# Sequence edits in a minibinder against a Streptomyces DUF3558 protein

The target is a DUF3558 domain-containing protein from Streptomyces.

Target sequence: MRRRTLTNTATGLATAVLLLGAAACAGGTGDRDEKDHEAVACAHGTYAWSGIVREQRLTGLADPITLTKKKDFVSGVIRPLKGVSYKPHVTSTGPGVRAADAIKALGRRLGTREPLGDPSEPAEPEKTPSHFDYDTMGLEGPYYVWHSVGLVEADFTYTCRGGAKPVRGHVVTWETVGGGFLPCGDRVTEGPSGKTDAAARAAARKLCPAGSPAAKSA

Starting binder sequence: MKKLPKNPHFMIPQPNGKDIEVIDLDDVDYTVEKVGDRDRITAKVEYPDGRTRIIIMEYKSLN

Here is the predicted structure of the unmutated complex.
Amino acid sequence: MRRRTLTNTATGLATAVLLLGAAACAGGTGDRDEKDHEAVACAHGTYAWSGIVREQRLTGLADPITLTKKKDFVSGVIRPLKGVSYKPHVTSTGPGVRAADAIKALGRRLGTREPLGDPSEPAEPEKTPSHFDYDTMGLEGPYYVWHSVGLVEADFTYTCRGGAKPVRGHVVTWETVGGGFLPCGDRVTEGPSGKTDAAARAAARKLCPAGSPAAKSA
Amino acid sequence: MKKLPKNPHFMIPQPNGKDIEVIDLDDVDYTVEKVGDRDRITAKVEYPDGRTRIIIMEYKSLN
Repeated sequence: MRRRTLTNTATGLATAVLLLGAAACAGGTGDRDEKDHEAVACAHGTYAWSGIVREQRLTGLADPITLTKKKDFVSGVIRPLKGVSYKPHVTSTGPGVRAADAIKALGRRLGTREPLGDPSEPAEPEKTPSHFDYDTMGLEGPYYVWHSVGLVEADFTYTCRGGAKPVRGHVVTWETVGGGFLPCGDRVTEGPSGKTDAAARAAARKLCPAGSPAAKSA
Repeated sequence: MKKLPKNPHFMIPQPNGKDIEVIDLDDVDYTVEKVGDRDRITAKVEYPDGRTRIIIMEYKSLN
């Protein structure tokens, strides 16, 4: 009722590469001006994105909860899963790609209002349990409660101006933290990306009674 | 903490028990309070029928 998030677009856009490539390739293997053009062109090259994946990664779980109609609130603690990492990183086949710049370009391609996770920030997994306190609104039954991080992965081709060979690479980063508090009596549903939430599936599988709709659809 | 992701979201059942809603902090009134190494978010969700729901959640501060 309040909001359903269905607006995610995962399709890469492979535009403008030919325009810059054509301008850059005019010289062939000429050496005299190539260094000046490479410095400028690599600073102002273009990214073509493909294989964009946006997926929630489970990072924490609460103990199983059963609501009754006699309580207005439920409180608990979401404990971090061990061994989970979401540190941002970028790999590439050649020079000229700075990780922070690639991540910023991906954020622009995705239309995010805030920066994606920056590899220069500390990226330790969450280690401290998180408190929660939810108004139950008179609902009842078994529930699963989790935390997650919205991972973003994408492949790229980076084309420098000035005839330099294109550089290919891969970005891993994150855009959101998230979670949920959902009934085991319902099938696992779509998350903010318009896809079945992978963290919700994992949480339901771990926390819901066997045979429940959420566990069966996980 | 400067790196709280811009779109913390939380999936909760609507009061009718049948529909799921996604709470984006961009769409609700909320406050943030530091509690040790965590950010405590208190969100107030208002419904057209005049009811409100209080949701408190904590996330590790990223700075």

Every structure and every change in binding described here comes from computation, not measurement.

1. The binder's Ile23, in its second strand, makes no lasting contact with the target. Does Ile23→Pro leave the predicted affinity intact? No, it drops sharply, and the variant has no reliable modelled pose. Proline lacks a backbone NH and fits strands poorly, so it probably disrupts the binder's own sheet. The starting design remains the parent.

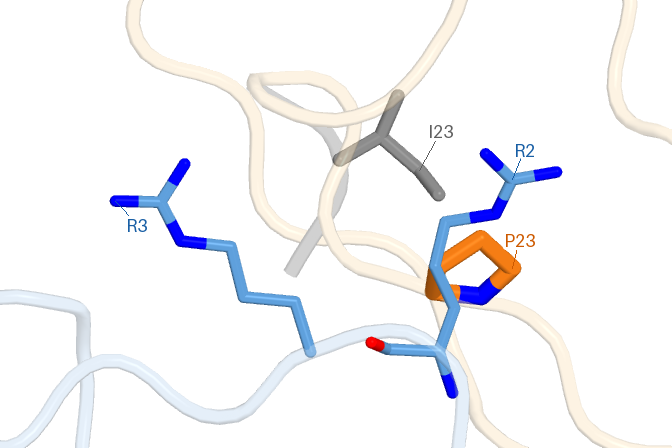
Ile23→Pro overlaid on the parent's pose near target Arg2 and Arg3, with the old side chain gray, the new one orange and target residues blue. Only one of the repeated predictions is pictured each time, with dashes for its possible hydrogen bonds; the text counts only contacts that most of the models share.

2. Ile12, in the binder's first strand, only grazes the target's Phe181 and Leu182. Does the Ile12→Val variant gain or lose affinity? It is predicted to gain. Val12 rests against Phe181, and the binder's Lys6 picks up contact with target Glu175. Valine keeps the branching that suits a strand, and its smaller size may allow a closer fit. This variant becomes the parent.

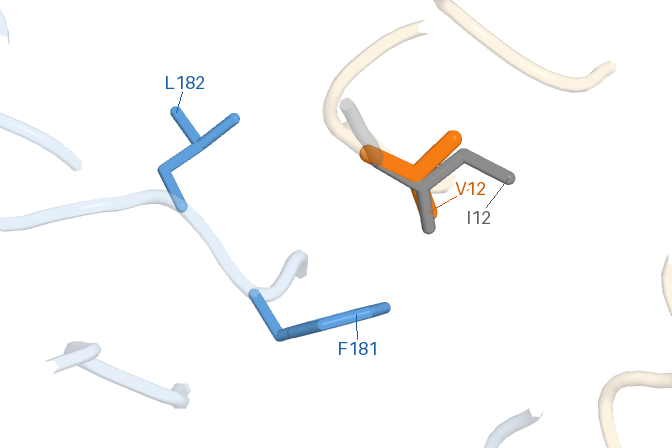
Ile12→Val beside target Phe181 and Leu182.

3. The binder's His9 forms backbone hydrogen bonds with target Val177 and Gly179. Ile54, in the fifth strand, bonds likewise with target Asp135 and leans on Phe73. Do His9→Tyr and Ile54→Lys together weaken the interaction? No, the modelled interaction is essentially unaffected. The backbone bonds survive. Tyr9 adds hydrogen bonds to target Gln56 and Asp197 and packs against Gln56, Val177, Gly178 and Pro192, while Lys54 gives up Phe73. A gain may offset a loss, or neither may matter much. The parent stays.

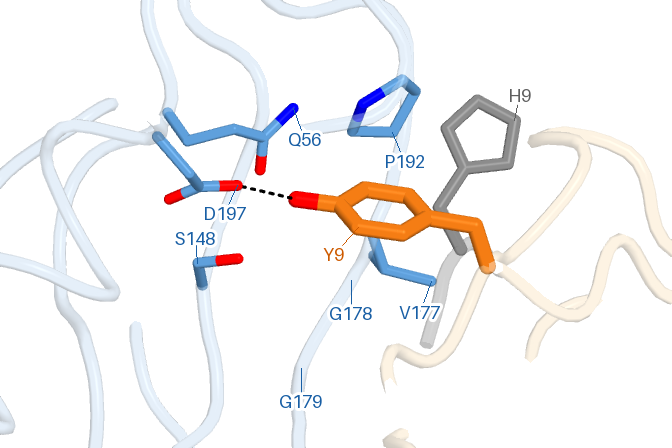
His9→Tyr among target Gln56, Val177, Gly178, Gly179, Pro192 and Asp197.

4. Lys6, in a binder loop, lies against target Trp174 and Glu175 and hydrogen-bonds to the backbones of Pro115 and Val177. Is Lys6→Met deleterious to binding? No, it is predicted to be neutral. Met6 loses the Pro115 bond but keeps the one to Val177 and nestles among target Pro125, Trp174, Thr176 and Val177. The binder's Lys3 also gains a salt bridge to target Glu114. A long side chain seems to serve here with or without a charge. The edit is not kept.

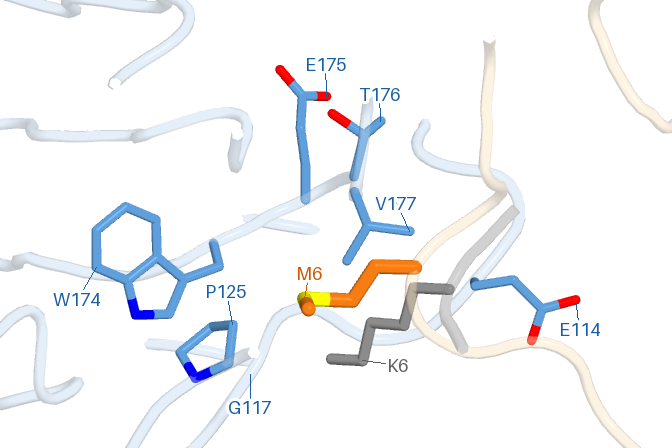
Lys6→Met near target Glu114, Pro125, Trp174, Thr176 and Val177.

5. Arg38, in the binder's fourth strand, hydrogen-bonds with target Thr128 and Pro129 and touches Ser130, while Lys60, late in the fifth, rests on target Glu126. Do Arg38→Lys and Lys60→Pro leave affinity intact? Better than that: predicted affinity increases. Lys38 keeps the backbone bonds to that target loop, adding a salt bridge to Glu126 and a hydrogen bond to Ser130. Pro60 still touches Glu126, and the binder's Glu58 now meets Ser130. The new charge pair may help, as may proline's rigidity, but their effects cannot be separated. Both edits pass into the parent.

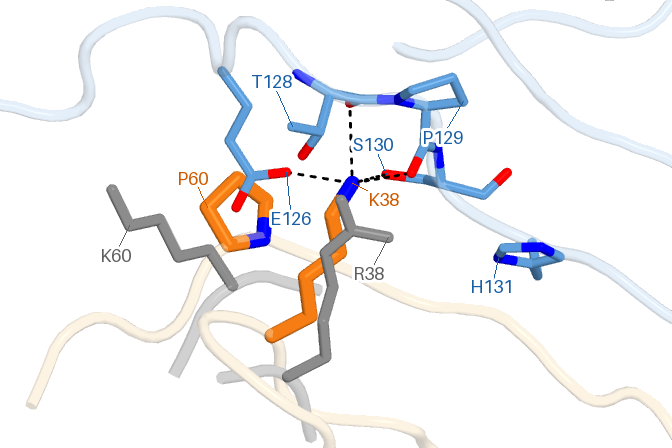
Arg38→Lys and Lys60→Pro beside target Glu126, Thr128, Pro129 and Ser130.

6. The binder's Met11 packs against target Trp146 and Leu182, and its backbone pairs with Gly179 and Phe181. Does the Met11→Lys variant gain or lose affinity? It loses heavily in the prediction. The binder adopts a different pose, where Lys11 forms a salt bridge with target Asp133. A charged amine is probably too costly to bury in methionine's hydrophobic site, and the new bridge does not compensate. Met11 stays.

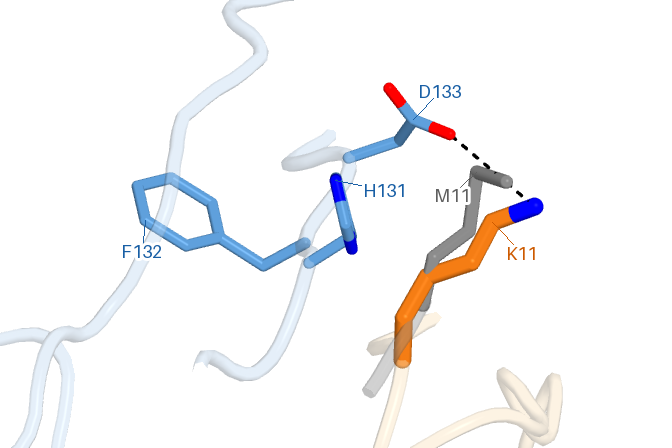
Met11→Lys, with parent and variant overlaid, near target His131, Phe132 and Asp133.

7. Next door, the binder's Phe10 lies across target Tyr134, Gly179, Gly180 and Phe181. Does Phe10→Pro weaken the interaction? Yes, the computed interaction is far weaker. Pro10 finds no stable contact and the pose shifts. The binder's His9 loses its backbone bonds to target Val177 and Gly179, and Lys38 its bridge to Glu126. Glycines leave room for a flat ring, so the edit likely removes a well-fitted side chain while also distorting the strand. The parent is unchanged.

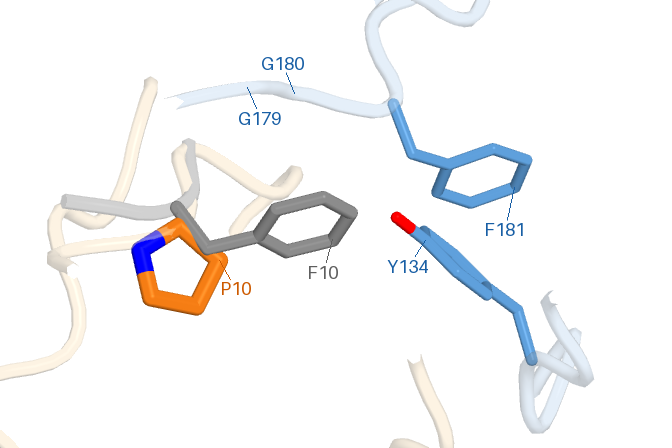
Phe10→Pro at target Tyr134, Gly179, Gly180 and Phe181.

8. The binder's Lys3 has no persistent target contact, while Arg53, in the fifth strand, lies against target Asp135 and Met137. Is combining Lys3→His with Arg53→Pro deleterious? Yes, it is predicted to be. His3 also stays clear of the target, and Pro53 touches the same residues as arginine, but the binder's Pro15 loses target Met137 and Ile54 loses Phe73. Position 53 is the likelier cause, given its place in the interface, though this pair cannot establish that. Neither edit is kept.

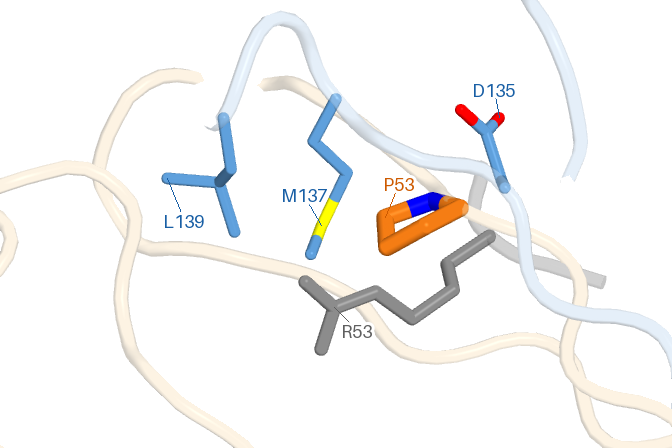
Arg53→Pro near target Asp135, Met137 and Leu139.

9. Consider the binder's Arg53 alone, again resting on target Asp135 and Met137. Does Arg53→Ala leave affinity intact? No, predicted affinity drops. Ala53 touches the same partners, so the contacts do not explain the loss. Alanine and proline are both short and uncharged, which suggests that arginine's reach, or its positive charge near Asp135, is useful. Arg53 remains.

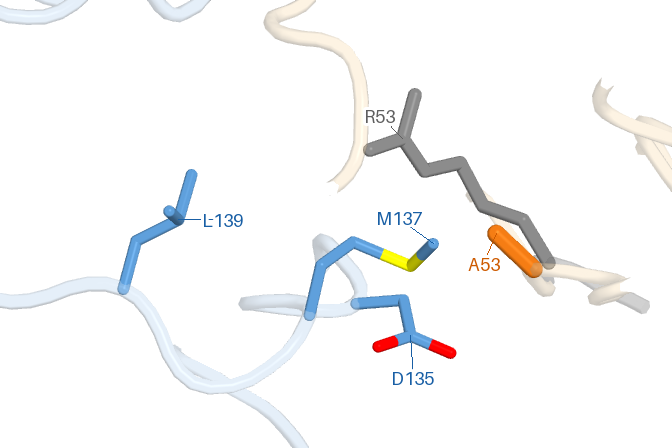
Arg53→Ala near target Asp135, Met137 and Leu139.

10. Further along that binder strand, Ile55 sits against target Tyr134. Does the Ile55→Leu variant gain or lose affinity? It gains, according to the prediction. Leu55 keeps the same partner, and the binder's distant Asn7 acquires a hydrogen bond involving the backbone with target Thr176. Leucine has the same size but branches farther out and may fit the ring better, although the contacts leave the cause open. This is the new parent.

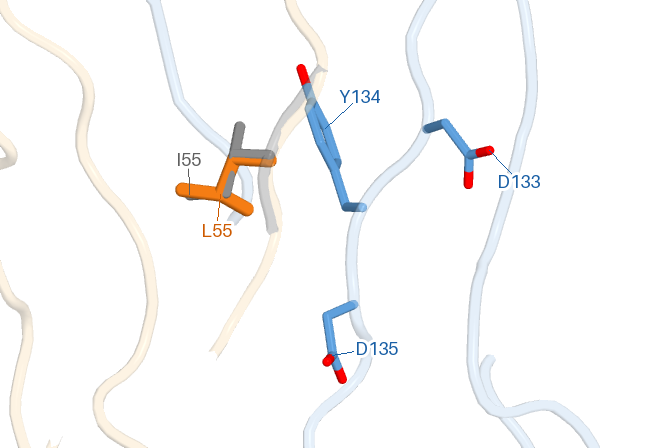
Ile55→Leu beside target Asp133, Tyr134 and Asp135.

11. The binder's Tyr59 packs against target His147, Val177 and Gly178 and hydrogen-bonds to the Gly178 backbone. Does Tyr59→Phe weaken the interaction? No, it is predicted to be about as strong. Phe59 loses the hydrogen bond but retains the packing, so the ring appears to matter more than the hydroxyl. The parent keeps tyrosine.

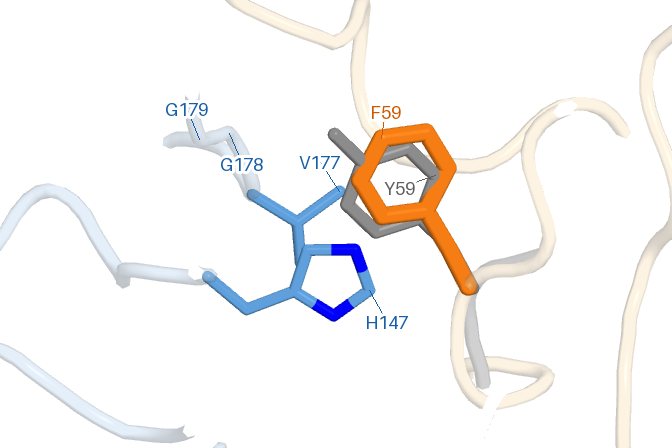
Tyr59→Phe among target His147, Val177, Gly178 and Gly179.

12. The binder's Lys38 forms a salt bridge with target Glu126 and hydrogen bonds with Thr128 and Ser130. Is Lys38→Pro deleterious to binding? Yes, modelled binding suffers. Pro38 merely brushes target Thr128 and Pro129. Elsewhere, the binder's Asn7, Pro8 and Tyr59 lose contacts with target Thr176, Val177 and Gly178, respectively. Unlike lysine or arginine, proline cannot donate hydrogen bonds to this polar loop, and it may strain the fourth strand too. Lys38 is retained.

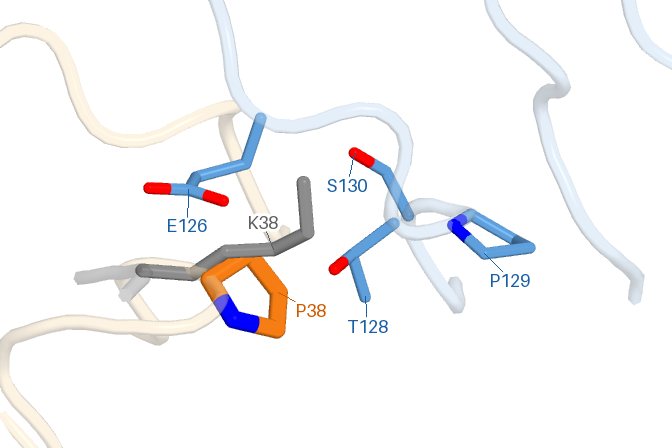
Lys38→Pro facing target Glu126, Thr128, Pro129 and Ser130.

13. Lys18, in a binder loop, makes only glancing contact with target Asp186. Does the charge reversal Lys18→Glu leave affinity intact? Yes, predicted affinity is about the same. Glu18 has no regular partner, and small gains and losses appear elsewhere, such as the binder's Asn7 trading target Thr176 for Arg113. The position is probably too peripheral for its charge to matter. The parent stands.

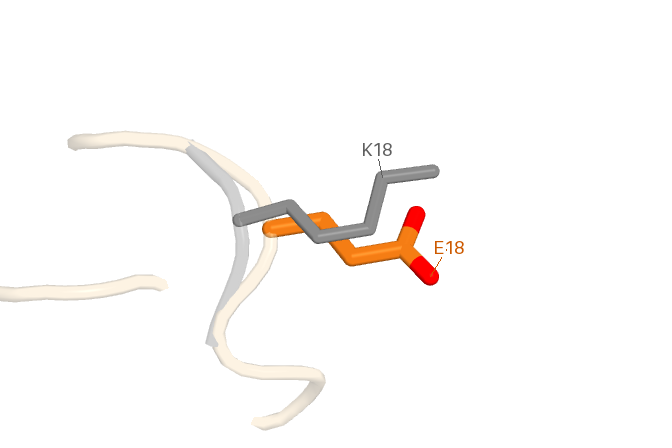
Lys18→Glu, with no target residue near enough to be drawn.

14. Pro15, in the loop after the binder's first strand, rests on target Met137. Does the Pro15→Thr variant gain or lose affinity? It is predicted to lose. Thr15 still meets Met137, and the binder's Pro13 gains target Pro183, but Met11 loses target Leu182 and Asn7 its bond to Thr176. Proline's stiffness may hold this loop so that the preceding strand seats properly. Pro15 stays.

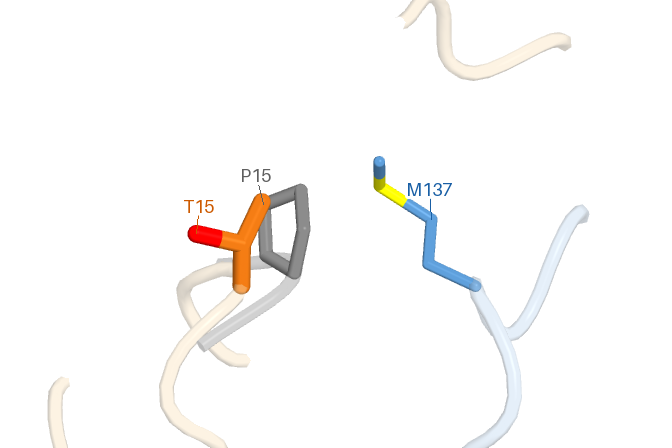
Pro15→Thr against target Met137.

15. The binder's Met11 now touches target Trp146, Leu182 and Asp197, with its backbone still bonded to Gly179 and Phe181. Does Met11→Pro weaken the interaction? Yes, severely in the prediction, which yields no dependable pose. Like lysine, proline is presumably a poor substitute in the hydrophobic site, and it also removes the NH needed for strand pairing. The edit is dropped.

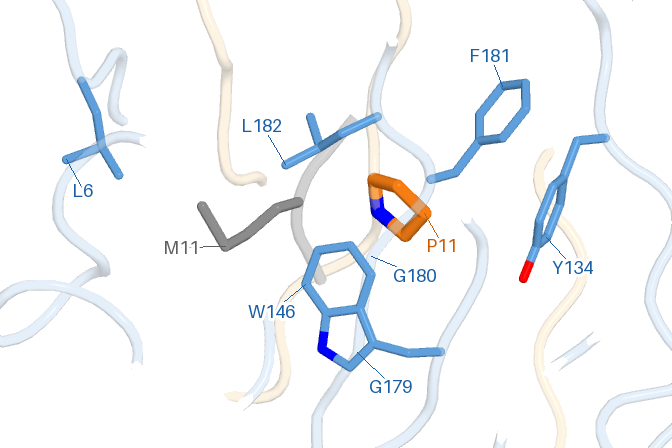
Met11→Pro overlaid on the parent's pose, near target Trp146, Gly179, Phe181 and Leu182.

16. In this parent, which carries Leu55, Met11 has those same contacts around target Trp146 and Leu182. Is Met11→Lys deleterious in this background? Yes, predicted binding is again far worse. The binder takes a different pose, with Lys11 bridging to target Asp133 as before. The improvement at position 55 apparently cannot make up for losing this hydrophobic anchor, and the parent is retained.

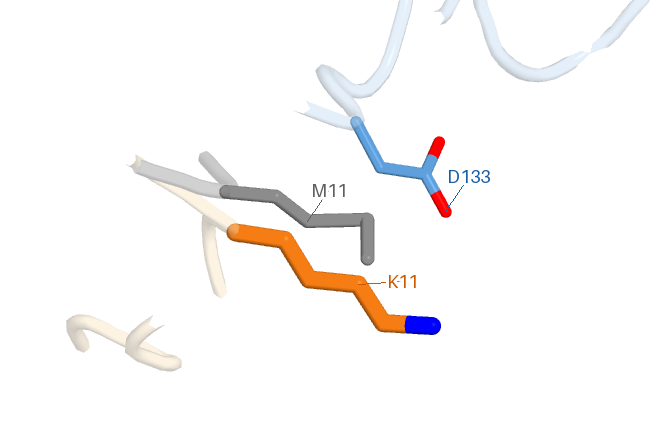
Met11→Lys, with parent and variant overlaid, beside target Asp133.

The best design overall is variant 10, carrying Ile12→Val, Arg38→Lys, Lys60→Pro and Ile55→Leu. It is predicted to bind far better than the starting design, with a confidently modelled interface.

Final binder sequence: MKKLPKNPHFMVPQPNGKDIEVIDLDDVDYTVEKVGDKDRITAKVEYPDGRTRILIMEYPSLN

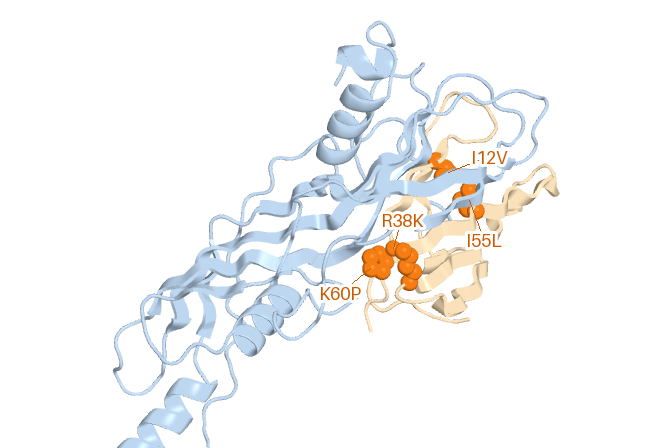
The final complex, with the target pale blue, the binder pale orange and side chains that differ from the start as orange spheres.

What does this target want from a binder? The predictions favor backbone pairing along two of its strands: binder residues 9 and 11 with target Val177, Gly179 and Phe181, and binder residues 54 to 58 with target Ser130 to Asp135. On the first, they favor phenylalanine at 10 over the target's glycines, methionine at 11 against Trp146 and Leu182, and a compact valine at 12, followed by a rigid proline at 15. On the second, they favor a long, basic arginine at 53 near target Asp135, leucine at 55 against Tyr134 and, just beyond, an aromatic ring at 59 with or without its hydroxyl. Lysine at 38, reaching the target's Glu126 to Ser130 stretch, is favored in combination with proline at 60.

Binder positions 6 and 18 appear tolerant. The predictions argue against a positive charge at 11, a short side chain at 53, and proline at strand positions 10, 11, 23 and 38, even where the original residue does not touch the target.